The starting design was an antibody Fv, modelled against helices of a hemerythrin domain-containing protein from Sphingobium. Both the structures and the binding outcomes described here were computed, not measured.

Target sequence: MDIDELRRQHADVIAIAEQLAEAVADDTQPRSVSALRWRLARLLLAHLAIEDDHFYPAMLARGNAAARATASRFQSEMGTLSAAFTRYMAAWTDPEIAAQWPRFCVETRAILAALGRRVEQENVLLYPLAPPDWHRRSRVLPSRTSA

Starting design: VH: DVQLQESGPSLVKPSQTLSLTCSVTGDSILADEWSWIRKFPGNRLEYMGYVGYDGGTKYNPSLKSRISITRDTSKNQYYLDLNSVTTEDTATYYCANGNLEYWGQGTLVTVSA VL: DIVLTQSPATLSVTPGNSVSLSCRASQSVELDLHWYQQKSHESPRLLIKYATRRVSGIPSRFRGRGRGTRFRLSINSVETEDFGMYFCQQGMQDPKTFGGGTKLEIK

Structure prediction before any mutation:
């Protein structure tokens, strides 16, 4: 399990989320957002699948007591956010976005804020509790220029 | 720039239901989870519970079957109902977001005959 | 429930001096410990999140440290606006709980 890769996936998801937040900032001027929404959904759902299929099971099996308790809590809460995101994507088809742009903007900003707060919590509270050997993030070897 | 404002009665009789409203401005109520906290005389703070992103709730077990937290996304408001109150429920009630960063100003509710 | 014990209950200080407030958890909360200030007739104000991270707009004289069960909030060179109540709060285990508070008052 590679925590640095999970953190990179978080950064990628947040970067797309920020672009989408900018695109929906003006409630009065519809924008084409299909490409951004598709990219966000692909990156987020792939990341969540890695967490569900690999990260959480490994934390629950191999983590210490604090790590297992935290992972169990976060796993339970993630199901709620994932369901909310799925409903958001399904509800907002391109025709619905065009028909109700201001409401789409409000709901988009809401789900993006929820995602941002969750990513912060995982980075601060969850990922640091992973076993030490999962934190071998960099492929850069110790510098040998002086040696 | 999220702001929260509690409203509701300042006096409730024993055995009645305490009902409070939190009005949220500056962002959509869908953007967070929303909590109720109370502060008793003597400065003891108690976390009461929250309503989550999907409308699901979680409550402090100490309040169990007496508490209900609901929301109305069209009004950008969420609500506290606390049933069967006693004088021990006299407190200042605060609404707050899920990570307890933004708080309302608080409203004192006195439970008295 | 996780019990948070704050000490001292009251701390008298002359402005300009530095103080340290203690919060002890009955079991590990790792970094899920937060500090609040509450002045008379105001709502709680978040100062430090996740044990050490100052919230935007909080002066650098406030510093949090600790992990697990033992936490401290330091205030270097206390200013007159700093007087009031200080609470710690844990989010590790539901229900979230608060400490009993430390009153910081003018000596």
């Amino acid at each position: 399990m590679d925590i640095d890769e999970l953190r990179r996936q978080h950064a990628d998801v947040i970067a797309i989320a920020e672009q989408l937040a900018e695109a929906v900032a003006d409630d009065t001027q519809p924008r084409s957002v299909s490409a951004l929404r598709w990219r966000l959904a692909r990156l987020l759902l792939a990341h969540l699948a890695i967490e569900d299929d690999h990260f959480y099971p490994a934390m629950l099996a191999r983590g210490n007591a604090a790590a297992r308790a935290t992972a169990s809590r976060f796993q339970s809460e993630m199901g709620t956010l994932s369901a909310a995101f799925t409903r958001y994507m399904a509800a907002w088809t391109d025709p619905e976005i065009a028909a109700q742009w201001p409401r789409f903007c409000v709901e988009t900003r809401a789900i993006l804020a929820a995602l941002g707060r969750r990513v912060e919590q995982e980075n601060v509270l969850l990922y640091p509790l992973a076993p030490p050997d999962w934190h071998r993030r960099s492929r850069v070897l110790p510098s040998r220029t002086s040696a | 720039d999220v702001q929260l404002q509690e409203s509701g009665p300042s006096l409730v009789k024993p055995s009645q239901t305490l009902s409070l409203t939190c009005s949220v401005t500056g962002d959509s109520i869908l953007a967070d989870e929303w909590s109720w906290i109370r502060k008793f005389p003597g400065n003891r703070l108690e976390y009461m519970g929250y309503v989550g992103y999907d409308g699901g709730t979680k409550y402090n077990p100490s309040l169990k079957s007496r508490i209900s937290i609901t929301r109305d996304t069209s009004k950008n408001q969420y609500y506290l109902d606390l049933n069967s109150v006693t004088t021990e429920d006299t407190a200042t009630y605060y609404c707050a977001n899920g990570n307890l960063e933004y708080w309302g100003q608080g409203t004192l509710v006195t439970v008295s005959a | 429930d996780i019990v948070l014990t704050q000490s001292p209950a009251t701390l008298s200080v002359t402005p300009g001096n530095s103080v340290s407030l203690s919060c002890r958890a009955s079991q590990s909360v790792e970094l899920d410990l937060h500090w609040y200030q509450q002045k008379s007739h105001e709502s709680p104000r978040l100062l430090i999140k996740y044990a050490t991270r100052r919230v935007s707009g909080i002066p650098s004289r406030f510093r949090g440290r600790g992990r697990g069960t033992r936490f401290r909030l330091s205030i270097n060179s206390v200013e007159t606006e700093d007087f009031g109540m200080y609470f710690c709060q844990q989010g590790m285990q539901d229900p979230k709980t608060f400490g009993g508070g430390t009153k910081l008052e003018i000596k």

Residues are numbered sequentially along each chain. On the heavy chain, Ala31 and Asp32 engaged target Arg117, while Tyr53 and Asp54 lay against target Ala114 and Thr80. On the light chain, Asp32 and Lys49 formed salt bridges with target Arg73 and Glu120, and Tyr50 covered target Val124 and Leu125.

The first trial changed light Thr52 to Ser, at a CDR-L2 position with no persistent target contact. Predicted binding was improved, and the mutation was kept. Serine made no lasting contact either, so the contacts did not explain the benefit of losing a methyl group.

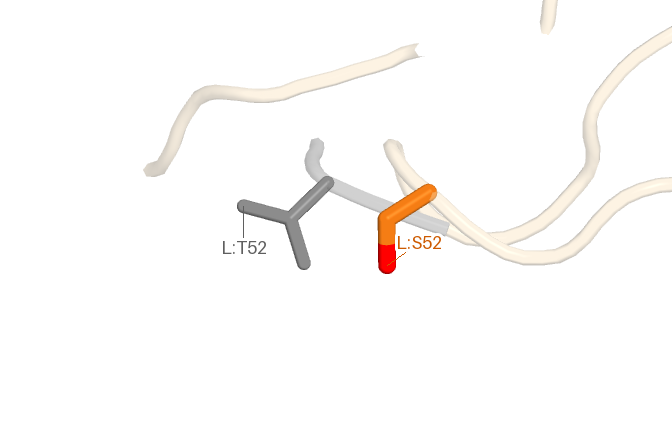
Light Thr52 to Ser, with the old side chain gray and the new one orange; target residues, blue in other close-ups, are too distant to appear. Here and below, any dashes link polar atoms that lie close in one sampled model; the discussion ignores those that don't recur across predictions.

Heavy Glu33, in CDR-H1, also lacked a steady contact and was mutated to Met. This was predicted to stabilize the complex, and the variant became the current lead. Methionine rested against target Glu77, probably supplying contact surface while removing a negative charge near an acidic residue. Elsewhere, light Gly91 and Met92 gained backbone hydrogen bonds to target Arg73, and Met92 reached target Ala66, although heavy Tyr53 left target Thr80, Leu81 and Ala84.

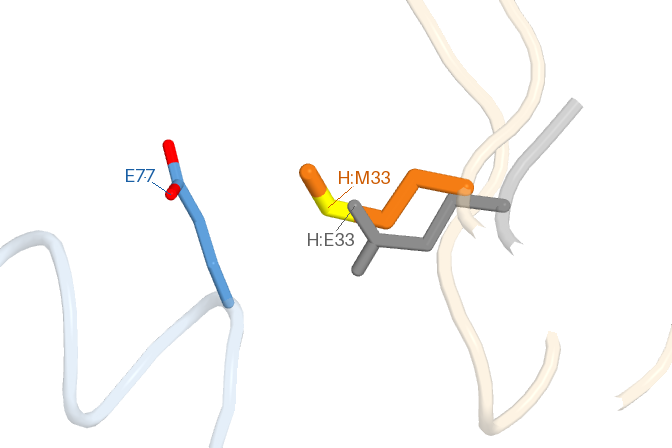
Heavy Glu33 to Met, shown with target Glu77.

Light Asp94, in CDR-L3, sat close to the like charge of target Glu77 and was lengthened to Glu. Predicted binding was essentially unchanged, so aspartate stayed. Glutamate remained near the same target carboxylate, presumably leaving any repulsion intact.

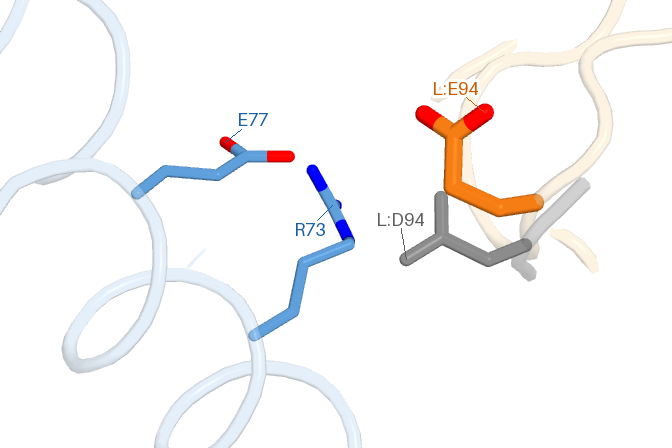
Light Asp94 to Glu, shown with target Arg73 and Glu77.

The next trial mutated light Tyr50 to Gly, removing a CDR-L2 ring that lay across target Glu120, Val124 and Leu125. The mutation was expected to reduce affinity and was discarded. Glycine only grazed the two hydrophobic residues, suggesting that this patch needed a substantial side chain to cover it. Light Met92 also lost its hydrogen bond to target Arg73, and a new salt bridge between heavy Asp27 and target Arg117 did not make up the difference.

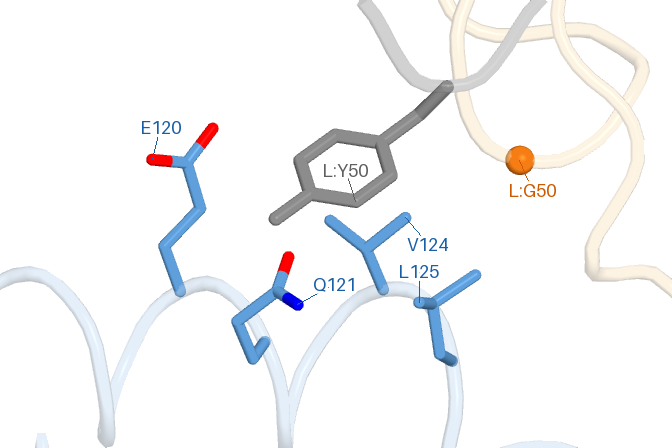
Light Tyr50 to Gly, shown with target Glu120, Gln121, Val124 and Leu125.

Light Leu31, in CDR-L1, made only glancing contact with target Val124 and Leu125 and was changed to Asp. Predicted binding was greatly reduced, and leucine was retained. Aspartate found no stable partner, and the Fv shifted. Heavy Leu30 reached target Glu107, but the light chain lost the Lys49 salt bridge to target Glu120, the Asp32 contact with target Leu125 and the Tyr50 contact with target Val124. A charge beside this hydrophobic patch was probably costly, and leucine may also have supported its neighbours.

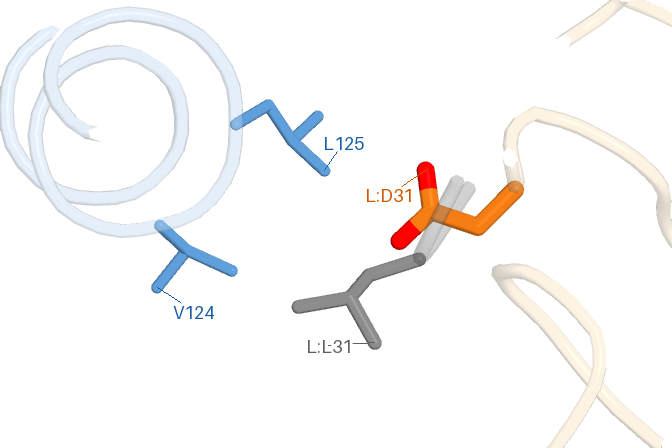
Light Leu31 to Asp, shown with target Val124 and Leu125.

The adjacent light Asp32, which formed a salt bridge with target Arg73 and touched target Leu125, was mutated to Tyr. This was predicted to destabilize the complex severely and was not adopted. The variant could not be placed reliably on the target, so its contacts were unknown. Loss of the charge pair, crowding by the ring, or both may have been responsible.

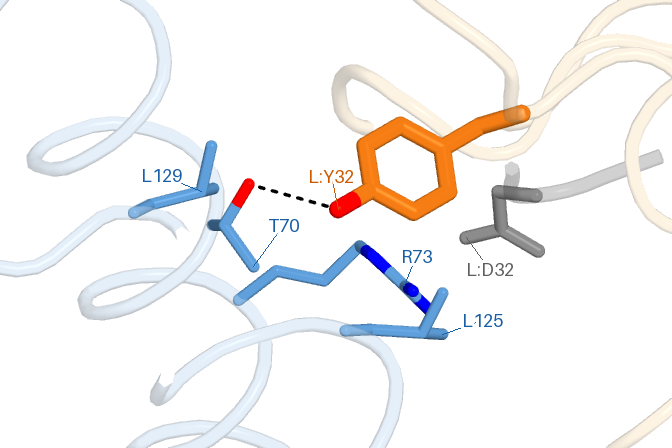
Light Asp32 to Tyr, shown with target Thr70, Arg73, Leu125 and Leu129.

Heavy Asp32, the CDR-H1 salt-bridge partner of target Arg117, was changed to Glu. Expected affinity stayed about the same, as did the current lead. Glutamate preserved the bridge, perhaps because the flexible arginine could accommodate either length of acid.

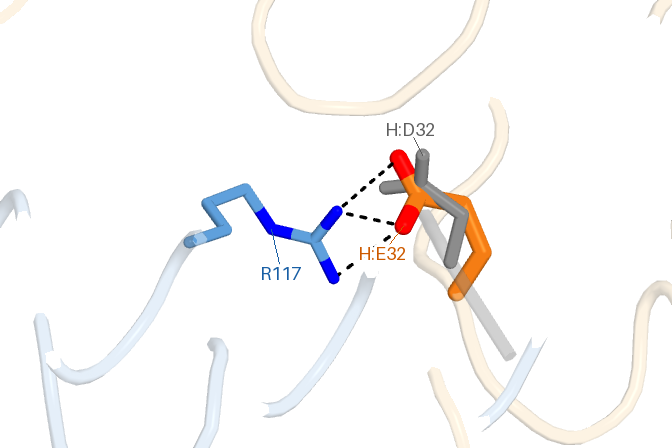
Heavy Asp32 to Glu, shown with target Arg117.

Another trial shortened heavy Met33 to Ala, at the position resting against target Glu77. Predicted binding was reduced, so methionine remained. Alanine no longer held any contact with the target. Since both glutamate and alanine fared worse than methionine, the position appeared to reward a side chain that was long as well as uncharged.

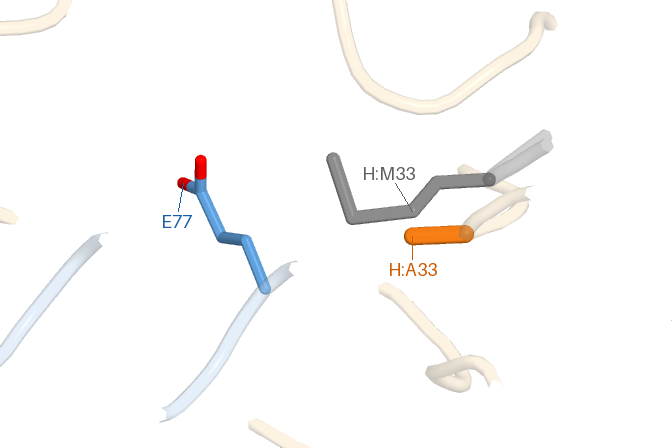
Heavy Met33 to Ala, shown with target Glu77.

Light Met92, in CDR-L3, touched target Ala66 and hydrogen-bonded through its backbone to target Arg73. Mutating it to Val was predicted to destabilize the complex, and the variant was set aside. The backbone bond survived, but the Ala66 contact disappeared, probably because the short, branched valine lacked methionine's reach.

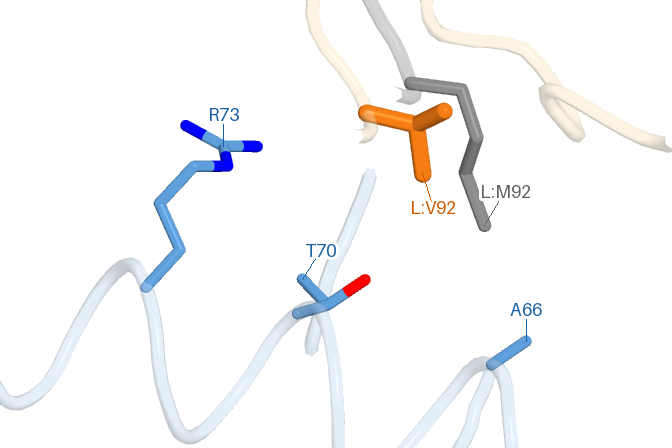
Light Met92 to Val, shown with target Ala66, Thr70 and Arg73.

Heavy Tyr50, in CDR-H2, brushed target Ser76 and Glu77 and was changed to Glu. The mutation was expected to reduce affinity and was not kept. It placed a carboxylate near target Glu77, making repulsion a likely cause. The loss came despite new salt bridges from heavy Lys58 to target Glu77 and from light Arg53 to target Glu120, and despite light Asp94 no longer lying close to target Glu77.

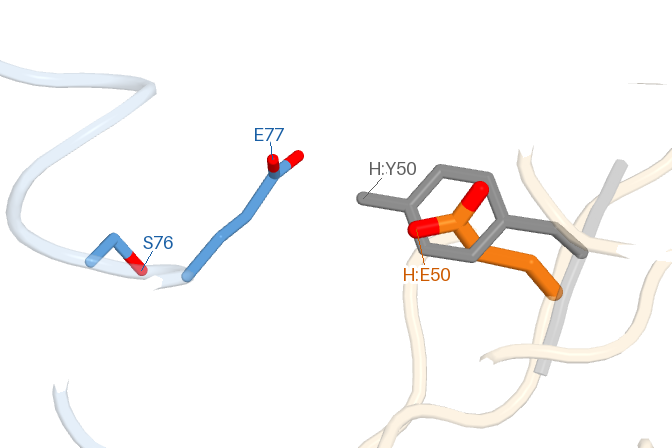
Heavy Tyr50 to Glu, shown with target Ser76 and Glu77.

Heavy Leu30, a CDR-H1 residue without a consistent target contact, was mutated to Ser. Predicted binding was improved, making this variant the current lead. Serine did not engage the target either, and light Arg53 lost its contact with target Val124. A small polar residue may have suited the loop better, but the contacts offered no explanation.

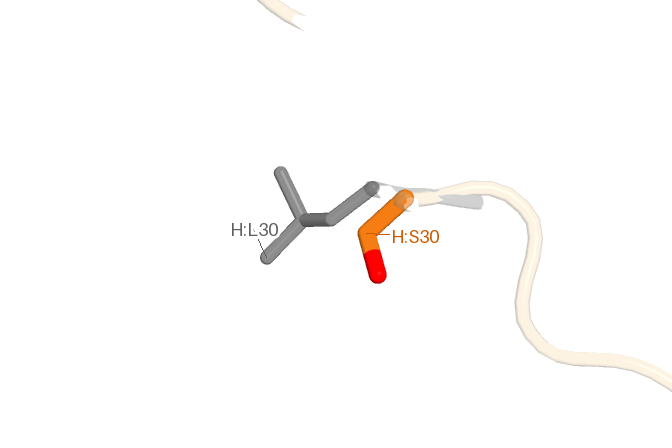
Heavy Leu30 to Ser, with no target residue near enough to be drawn.

Heavy Tyr53, in CDR-H2, by then lay against target Glu77 and Ala114 and was cut back to Ala. The predicted stability of the complex was about the same, and tyrosine was left in place. Alanine just skimmed target Thr80, while heavy Asn99 gained contact with target Arg117 and heavy Ala31 lost its hydrogen bond to that arginine. The ring, whose partners varied between models, seemed to contribute little that could not be offset.

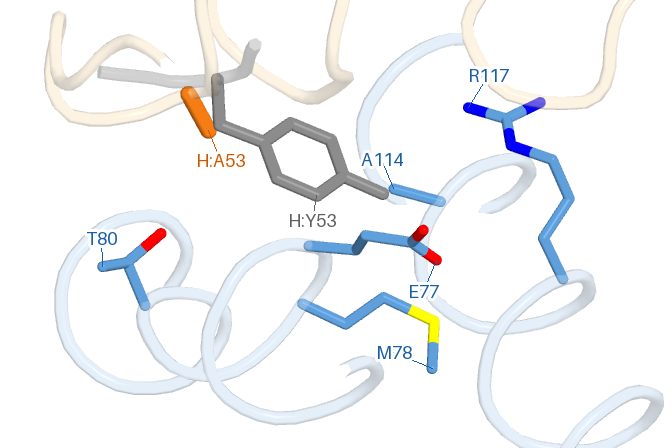
Heavy Tyr53 to Ala, shown with target Glu77, Met78, Thr80, Ala114 and Arg117.

Heavy Ala31, in CDR-H1, touched target Ala110 and hydrogen-bonded through its backbone to target Arg117. It was enlarged to Phe. The mutation was expected to enhance affinity greatly and was carried forward. Phenylalanine kept both interactions and also reached target Ala84 and Ile111, while heavy Ser28 gained a hydrogen bond to target Glu107. The ring probably filled a hydrophobic space between helices that alanine had left open.

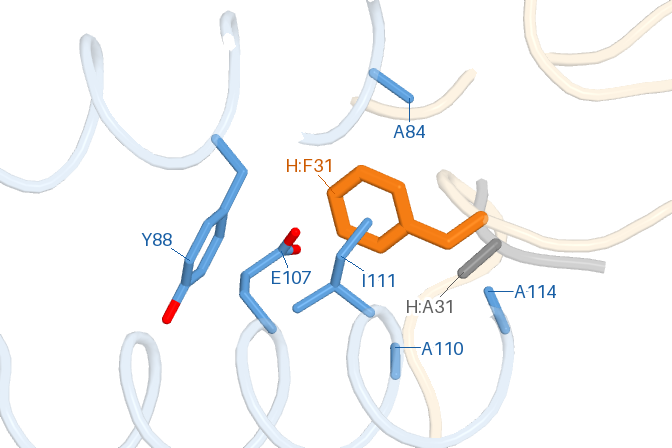
Heavy Ala31 to Phe, shown with target Ala84, Tyr88, Glu107, Ala110, Ile111 and Ala114.

Light Gly91, whose backbone in CDR-L3 hydrogen-bonded to target Arg73, was mutated to Glu. Predicted binding was effectively unchanged, and glycine was retained. The backbone bond persisted, but the added acid formed no salt bridge, and light Lys96 came near the like charge of target Arg73. The side chain apparently offered no net benefit.

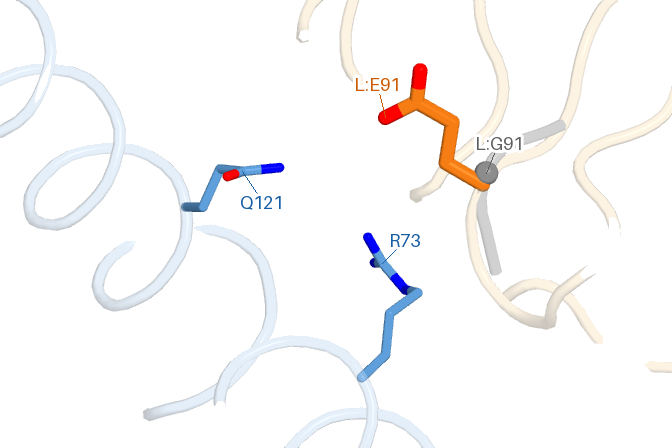
Light Gly91 to Glu, shown with target Arg73 and Gln121.

The best design overall combined light Thr52 to Ser with heavy Leu30 to Ser, Ala31 to Phe and Glu33 to Met. Its interface was modelled with confidence, and its predicted binding was greatly improved over the start.

Final design: VH: DVQLQESGPSLVKPSQTLSLTCSVTGDSISFDMWSWIRKFPGNRLEYMGYVGYDGGTKYNPSLKSRISITRDTSKNQYYLDLNSVTTEDTATYYCANGNLEYWGQGTLVTVSA VL: DIVLTQSPATLSVTPGNSVSLSCRASQSVELDLHWYQQKSHESPRLLIKYASRRVSGIPSRFRGRGRGTRFRLSINSVETEDFGMYFCQQGMQDPKTFGGGTKLEIK

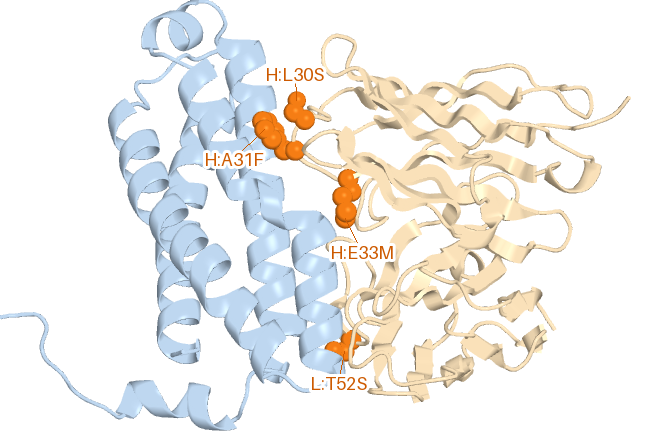
The whole final complex, with the target pale blue, the binder pale orange and the side chains that differ from the start as orange spheres.

The predictions favored a binder that covers this target's hydrophobic patches and pairs with the charges around them. Coverage came from a large aromatic at heavy 31 against target Ala84, Ala110 and Ile111, and from tyrosine at light 50 over target Val124 and Leu125, with leucine alongside at light 31. Long, uncharged methionines suited heavy 33 and light 92, reaching target Glu77 and Ala66. The charge pairs were aspartate at light 32 with target Arg73, either acid at heavy 32 with target Arg117, and light Lys49 and Lys96 with target Glu120 and Glu77, although neither lysine was varied. Serine was preferred at heavy 30 and light 52 for reasons that remained unclear. The changes to avoid were shortening the side chains that provide coverage, placing an acid at light 31 or at heavy 33 or 50 near target Glu77, and exchanging light Asp32 for a bulky ring.